A phenylalanine near the C-terminus of the target, the single-stranded DNA-binding protein from Eubacterium ventriosum, stood out at this site: both helices of a 63-residue minibinder closed around its ring. All the structures here were computer models, and every effect on binding was predicted from them rather than measured.

The target sequence: MNVVNLAGNPTADPVESTYTYKDKDGNEKNGRRASFVLAVSVSNGRRYEEATFVRCVAFNNNAKIVIDRVKCGKKIIVQGHLKSGSFERDGVKQYTLDLIVDCIEFCEKVTEEKKNTEFVEMSENAQNEFFNLPEPGENDLPMPY

The starting binder: SRRARFRRMNALFQEGVRVRSRIYDALHYGDPDGELPAMRAELAELKARYNEAFREFKAHPND

A model of the two together, with the target as the first chain:
């Protein structure tokens, strides 16, 4: 069983990409991908010093929903499943986990722009720590163990 | 003002997160146009500007 449910706030508006692939008959097809980072608080109902950041990726119909309705700072509930990824830089293998979006519940009205889309549910210290993590493929990334 | 410093810091954070997401996408799904070096440079610049904004925000806690 591989099911994850998270309630949290997108840290920025999603990014969209398209990709191409060939089907069995050799026909070129286009797909949609959307990605965003979800900030999940450690405790309920309060702003806290810690947050967990989860990279979320959506495909095709779910990507459309994400691009149309997911907004920075608007709390959502994401149901999905984990998919491992890896890449290699300078002979060092890096492991990642993505949450592949299966379903989203929208907790807040998409109202008059103003609900202050600033990311206020996470402490500025946690935000700073997350942002200063080494980018993927940097030489000094720590091993998981 | 403190609110203005927070907004600047937060805007840089949001843009940086978006650039980092594009980097992750390129590493996992491919970079056919060779954009990865430019995206890494952009993220490095955003990190520098963000860290400056973060220091300014922390230096004026009651302003």
């Amino acid at each position: 069983m591989n099911v994850v449910n998270l309630a949290g706030n997108p840290t920025a508006d999603p990014v969209e990409s398209t990709y191409t692939y060939k089907d069995k008959d050799g026909n070129e097809k286009n797909g949609r991908r959307a990605s965003f980072v979800l900030a999940v608080s450690v405790s309920n109902g309060r702003r806290y010093e810690e947050a967990t950041f989860v990279r979320c990726v959506a495909f095709n119909n779910n990507a459309k929903i994400v691009i149309d309705r997911v907004k920075c700072g608007k709390k959502i509930i994401v149901q999905g499943h984990l998919k491992s990824g890896s890449f290699e830089r300078d002979g060092v293998k890096q492991y990642t986990l993505d949450l592949i979006v299966d379903c989203i519940e929208f907790c807040e009205k998409v109202t008059e722009e103003k609900k202050n889309t600033e990311f206020v549910e996470m402490s500025e210290n946690a935000q700073n720590e997350f942002f200063n993590l080494p980018e993927p493929g940097e030489n000094d990334l720590p091993m998981p163990y | 003002s403190r609110r203005a410093r927070f907004r600047r810091m937060n805007a840089l954070f949001q843009e940086g997160v978006r650039v980092r997401s594009r980097i992750y996408d390129a590493l996992h799904y491919g970079d056919p146009d060779g954009e990865l070096p430019a995206m890494r440079a952009e993220l490095a610049e955003l990190k520098a500007r963000y860290n400056e904004a973060f220091r300014e925000f922390k230096a004026h806690p009651n302003d």

That ring was Phe131. Binder helix 1 ran past it and across the target's strands, near Val15, Val37 and Arg55, while helix 2 followed the target from Glu124 to Pro136. Each trial was built on the best design so far, called the reference, and compared with it.

The first trial, L27E, replaced a helix 1 leucine that lay against the target's Phe87 and Pro136. The variant was predicted to bind worse and was dropped. The glutamate kept Phe87 and made a salt bridge with target Arg89, but both it and binder Tyr24 lost touch with Pro136. In this setting, the charge pair apparently did not repay the lost packing.

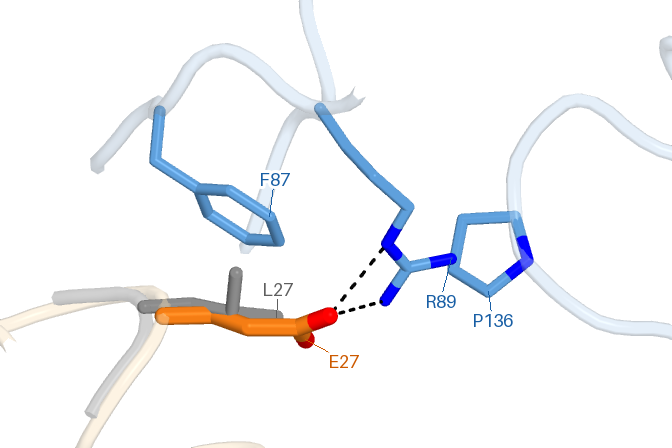
L27E beside Phe87, Arg89 and Pro136, with the old side chain in gray, the new one in orange and target residues in blue. Dashes in these pictures mark polar contacts in a single prediction; some don't hold up in repeat predictions, and the text doesn't count them.

Next door, H28Q changed a histidine that hydrogen-bonded to Thr96 and Asp98 on a target strand. Predicted binding was about the same, so the starting design stayed. Glutamine preserved both bonds and added one to target Arg55 while giving up the packing on Thr96, plausibly an even exchange.

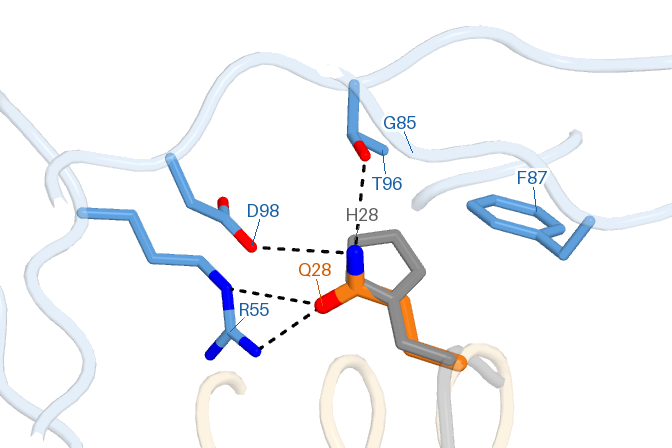
H28Q with target residues Arg55, Phe87, Thr96 and Asp98.

N10D/F13Y altered the early part of helix 1. Asn10 had touched target Glu118 and hydrogen-bonded to Gln127, and Phe13 had nestled among the target's Thr11, Met122, Gln127, Phe130 and Phe131. The pair was predicted to bind far worse, with no reliable placement of the binder. A new charge near an acidic stretch or a hydroxyl in a greasy pocket could each have been responsible.

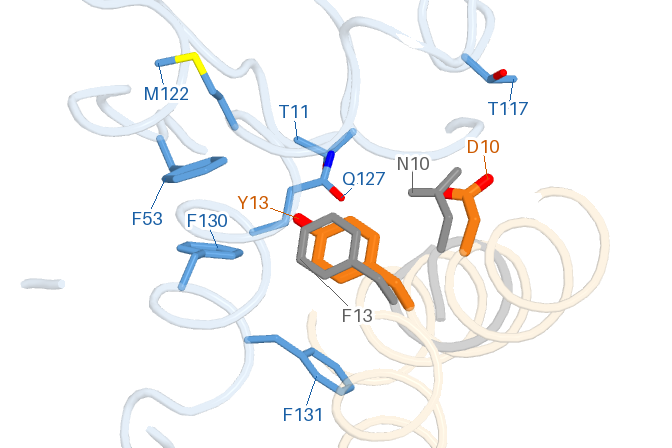
N10D and F13Y among target Thr11, Met122, Gln127, Phe130 and Phe131.

N10T/S21L changed the same asparagine along with Ser21, in the middle of helix 1, which touched only target Val15. This design was predicted to bind better and became the reference. Thr10 kept the bond to target Gln127, and Leu21 spread across the target's Val15, Ser35, Phe36, Val37 and Arg55. Binder Asp25 meanwhile left target Ser35 and Arg55 for Ser17. Leucine filling space over the strands seemed the likeliest explanation, though neither swap was tested alone.

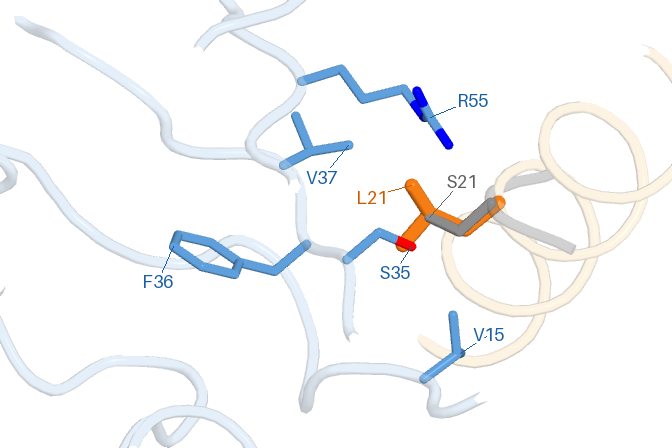
S21L over target Val15, Ser35, Phe36, Val37 and Arg55.

With Thr10 and Leu21 carried forward, R18L replaced a helix 1 arginine that rested on target Ala12 and Val15 and hydrogen-bonded to the backbone of Asp13 and Pro14. Predicted binding was far worse, and the complex could not be modelled with confidence. Leucine has no side-chain donors for backbone carbonyls, so the swap probably removed an anchor on this loop.

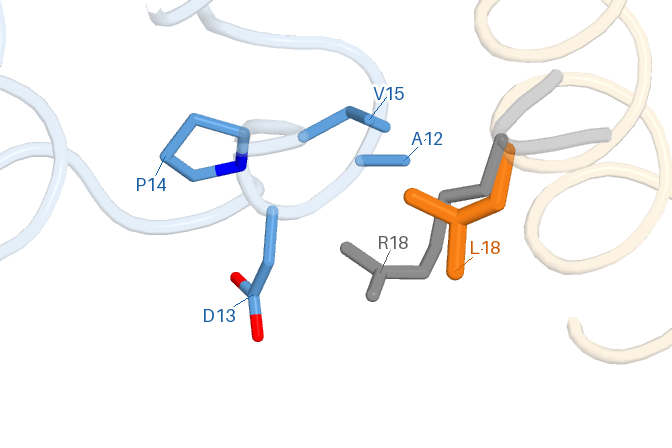
R18L next to target Ala12, Asp13, Pro14 and Val15.

V17L/F54S involved both helices: Val17 had fitted against the target's Ala12, Val37 and Phe130, and Phe54 against its Glu124 and Asn128. The variant was predicted to bind far worse and found no convincing position. Leucine may have crowded a snug site, or serine may have left the target helix uncovered; the trial could not separate the two.

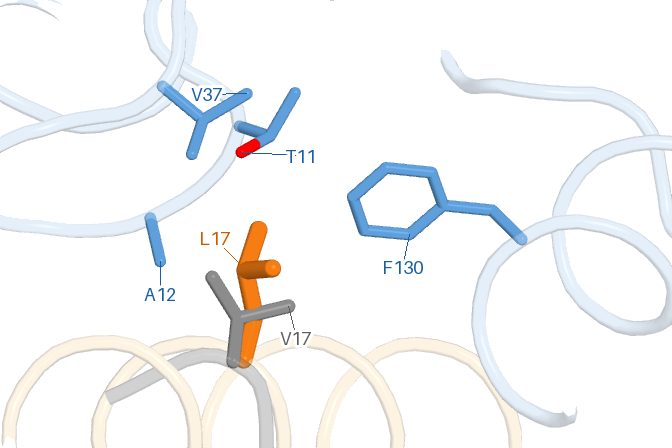
V17L with target Thr11, Ala12, Val37 and Phe130.

In Q14R/K58F, the helix 1 glutamine had touched target Ala12 and Cys72, and the helix 2 lysine had formed a salt bridge with Glu124. Together the swaps made predicted binding far worse. Arg14 kept the old neighbours and added a hydrogen bond to target Asn116, while Phe58 merely leaned on Glu124. Binder Met9 and Thr10 also lost their holds on target Glu124 and Gln127. A loosened grip on the target helix was a reasonable reading, without singling out either swap.

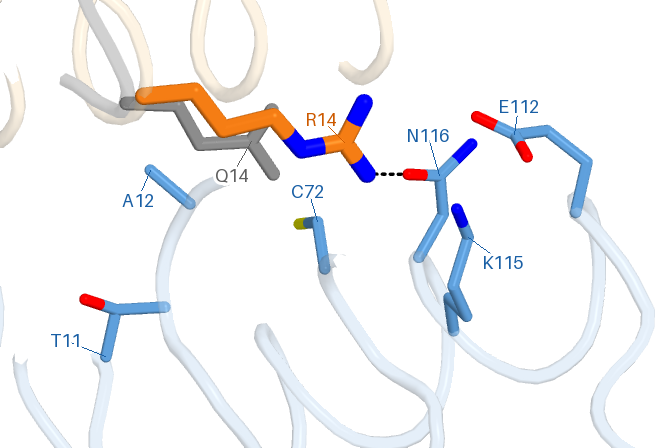
Q14R near target Ala12, Cys72, Lys115 and Asn116.

K47Y exchanged a helix 2 lysine that lay along target Phe131 and paired with Glu135. The tyrosine version was predicted to bind worse. Its ring still met Phe131, but the salt bridge was gone, suggesting that the lysine's charge mattered as well as its hydrocarbon stem.

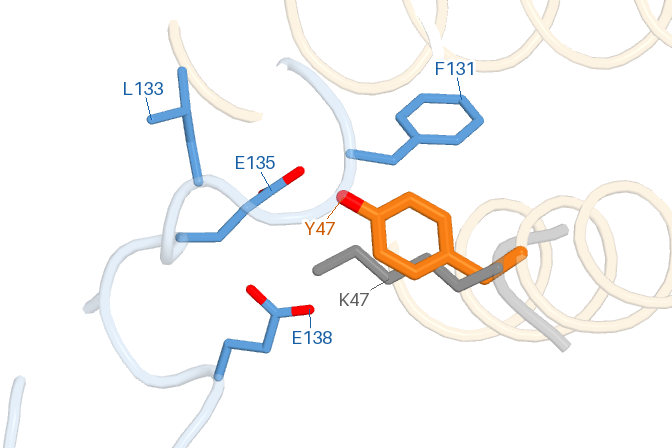
K47Y with target Phe131, Leu133, Glu135 and Glu138.

L12P changed a helix 1 leucine that only grazed target Phe131. Binding was predicted to be worse. Proline was just as peripheral, but further along the helix, binder Gln14, Arg20 and Arg22 lost contacts with target Ala12, Phe130 and Val15, respectively. Proline lacks the backbone NH that a helix uses for hydrogen bonding, so the cost probably came through the binder's own shape.

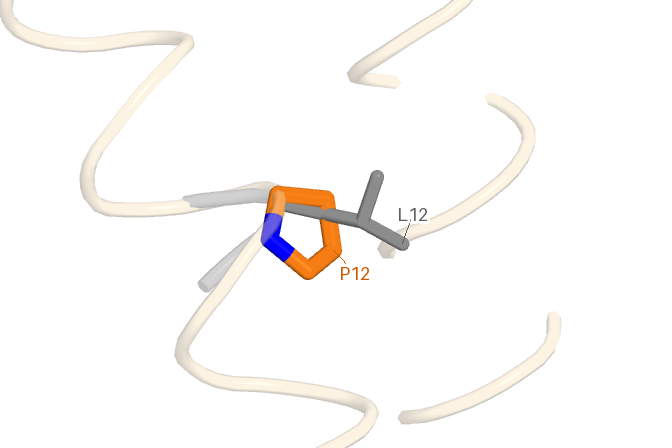
L12P on the binder, with no target residue near enough to be drawn.

L21F/Y29F put phenylalanine in place of both the leucine over the target strands and Tyr29, which touched target Arg33. The design was predicted to bind far worse, and no dependable arrangement emerged. The ring may have been too bulky at position 21, although loss of the tyrosine hydroxyl could not be excluded.

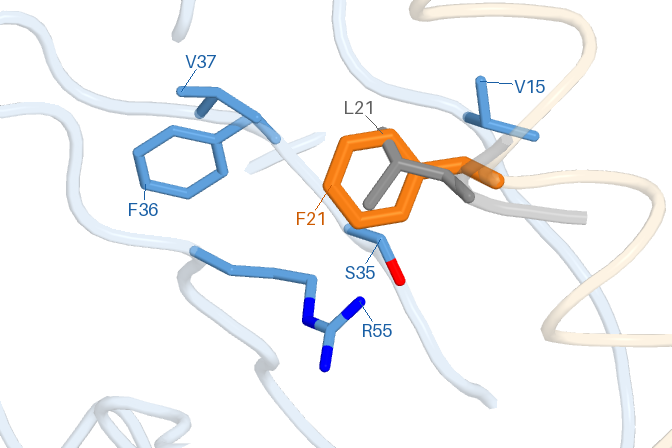
L21F against target Val15, Ser35, Phe36, Val37 and Arg55.

L21K changed that leucine alone, on its bed of target Val15, Ser35, Phe36, Val37 and Arg55. Here too the prediction was far worse binding, with the binder's position uncertain. Lysine would have brought a positive charge into a largely nonpolar patch beside Arg55, which argued for a hydrophobic side chain here.

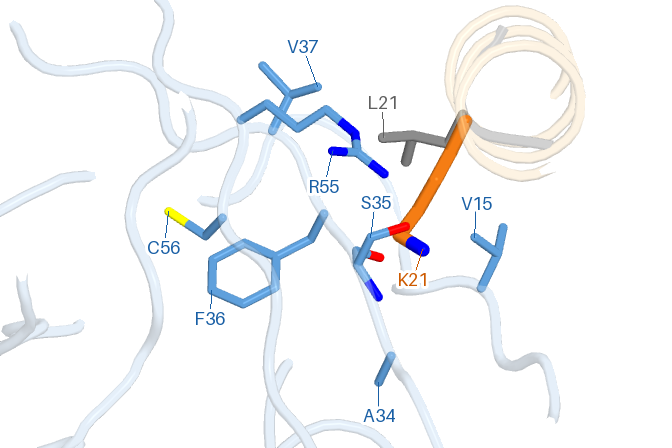
L21K laid onto the earlier design's pose, with target Val15, Ser35, Phe36, Val37 and Arg55.

Q14L/L21G combined a swap at the glutamine beside target Ala12 and Cys72 with another at the same leucine. This variant was predicted to bind far worse and gave no trustworthy complex. Glycine would have left the strand patch bare and tends to destabilize helices, but Leu14 may have contributed too.

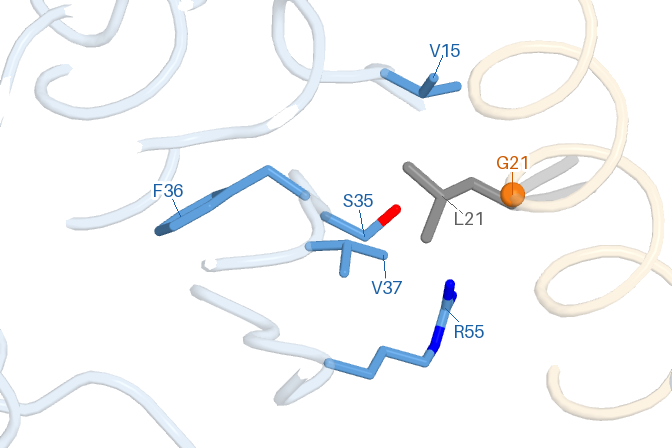
L21G facing target Val15, Ser35, Phe36, Val37 and Arg55.

F13L replaced the helix 1 ring enclosed by target Thr11, Met122, Gln127, Phe130 and Phe131. It was predicted to bind about as well as the reference, which kept its phenylalanine. Leucine reached only Gln127 and Phe131, while binder Tyr50 and Asn51 gained hydrogen bonds to target Asn128 and Asn132. The pocket seemed to tolerate a smaller hydrophobe, perhaps helped by these adjustments.

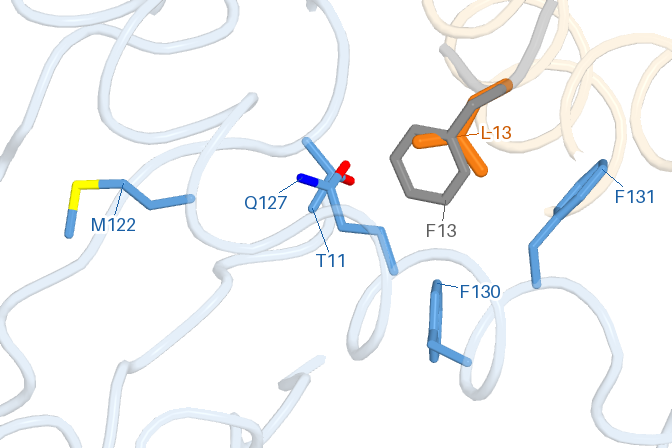
F13L amid target Thr11, Met122, Gln127, Phe130 and Phe131.

F54N altered the helix 2 ring that covered target Glu124 and Asn128. The result was worse predicted binding. Asparagine touched only Glu124, and binder Tyr50 shifted its hydrogen bond from the backbone of Asn128 to the side chain. A small polar residue probably covered this helix less well, which would also fit the earlier variant containing Ser54.

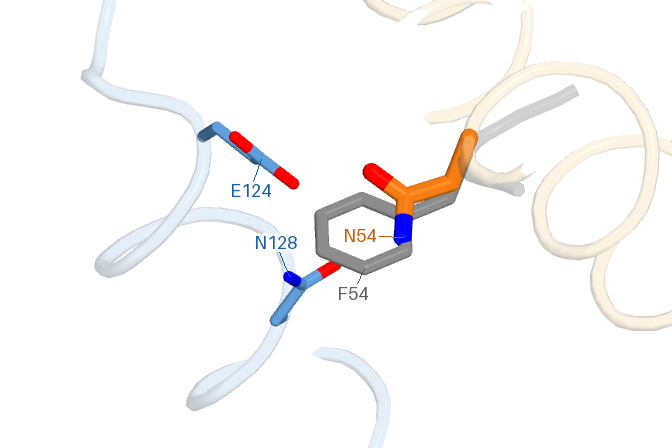
F54N alongside target Glu124 and Asn128.

F6Y added a hydroxyl to a ring near the start of helix 1, which rested on target Glu121 in the reference. The variant was predicted to bind worse. Tyrosine traded that packing for a hydrogen bond to the backbone of target Met122, and binder Arg22 lost contact with target Val15. A bond at the rim, in competition with water, may have been poor compensation.

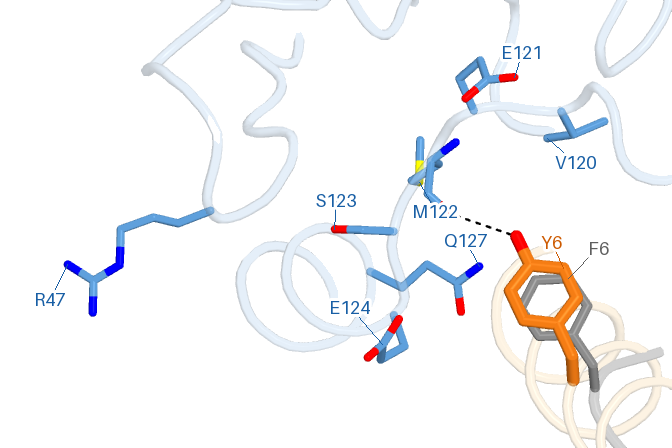
F6Y near target Val120, Glu121, Met122 and Ser123.

H28Q then returned in the Thr10 and Leu21 background, where the histidine lay against target Phe87 and Thr96 without its original hydrogen bonds. This time it was predicted to bind better, and it became the reference. Glutamine hydrogen-bonded to both Arg55 and Asp98 of the target, as suits an amide that can accept and donate. It probably helped here because it supplied bonds the histidine no longer made. Binder Arg20 lost its bond to the target Phe130 backbone, as it had with L12P, F54N and F6Y, so that loss alone was unlikely to explain those results.

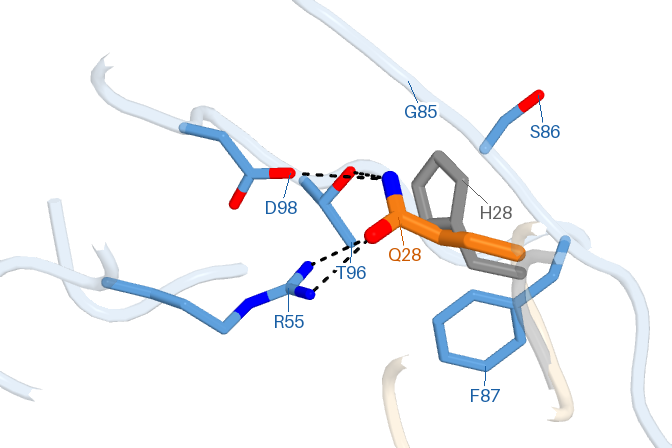
H28Q among target Arg55, Gly85, Phe87, Thr96 and Asp98.

I23M/Q28D changed the newly adopted glutamine and a helix 1 isoleucine touching target Pro136. Predicted binding became far worse. Methionine kept the Pro136 contact, though binder Arg40 lost its bond to that residue's backbone. Asp28 formed a salt bridge with target Arg55 but sat close to the negative Asp98. Repulsion was the natural suspect, with a share for methionine still possible.

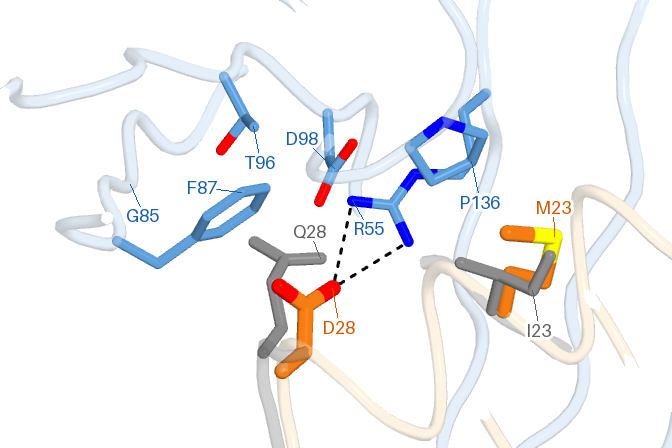
I23M and Q28D with target Arg55, Thr96, Asp98 and Pro136.

L27E was tried again with Gln28 in place, the leucine still lying on target Phe87 and Pro136. Predicted binding was essentially unchanged, and the leucine stayed. As before, glutamate kept Phe87 and paired with target Arg89 at the expense of Pro136. Now, however, binder Arg20 gained a salt bridge to target Glu135 and contact with Phe131, which may have offset the loss.

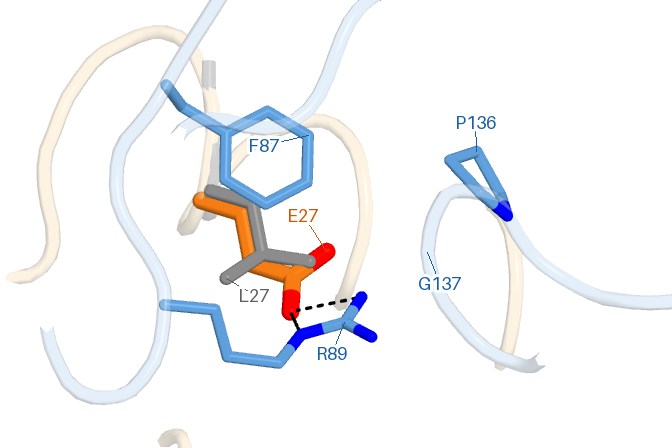
L27E with target Phe87, Arg89, Pro136 and Gly137.

The best design overall carried N10T/S21L/H28Q and was predicted to bind far better than the start, with a confidently modelled interface.

Its sequence: SRRARFRRMTALFQEGVRVRLRIYDALQYGDPDGELPAMRAELAELKARYNEAFREFKAHPND

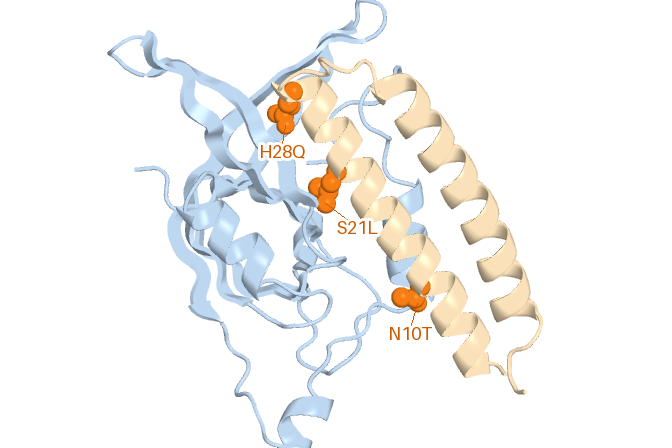
The whole final complex, with the target in pale blue, the binder in pale orange and the side chains that differ from the start as orange spheres.

The predictions favored a binder whose first helix laid medium-sized hydrophobes over the target strands and secured them with polar groups on either side. On the binder, that meant leucine at 21 beside the retained Val17, arginine at 18 for the target's loop backbone, and a neutral amide at 28 between target Arg55 and Asp98. Binder position 13 accepted phenylalanine or leucine against target Phe131, threonine at 10 maintained the bond to target Gln127, and leucine at 27 did at least as well as glutamate. Along the target's acidic C-terminal stretch, the models preferred binder phenylalanines at 6 and 54 and a lysine at 47 facing target Glu135, with less direct support for Lys58 facing Glu124.

The predictions disfavored lysine at binder position 21, proline within helix 1, a small polar residue at 54, and giving up the charged side chains at 18 and 47. On the weaker evidence of paired swaps, they also argued against a ring or glycine at 21, extra bulk at 17, and an acid at 28 beside target Asp98.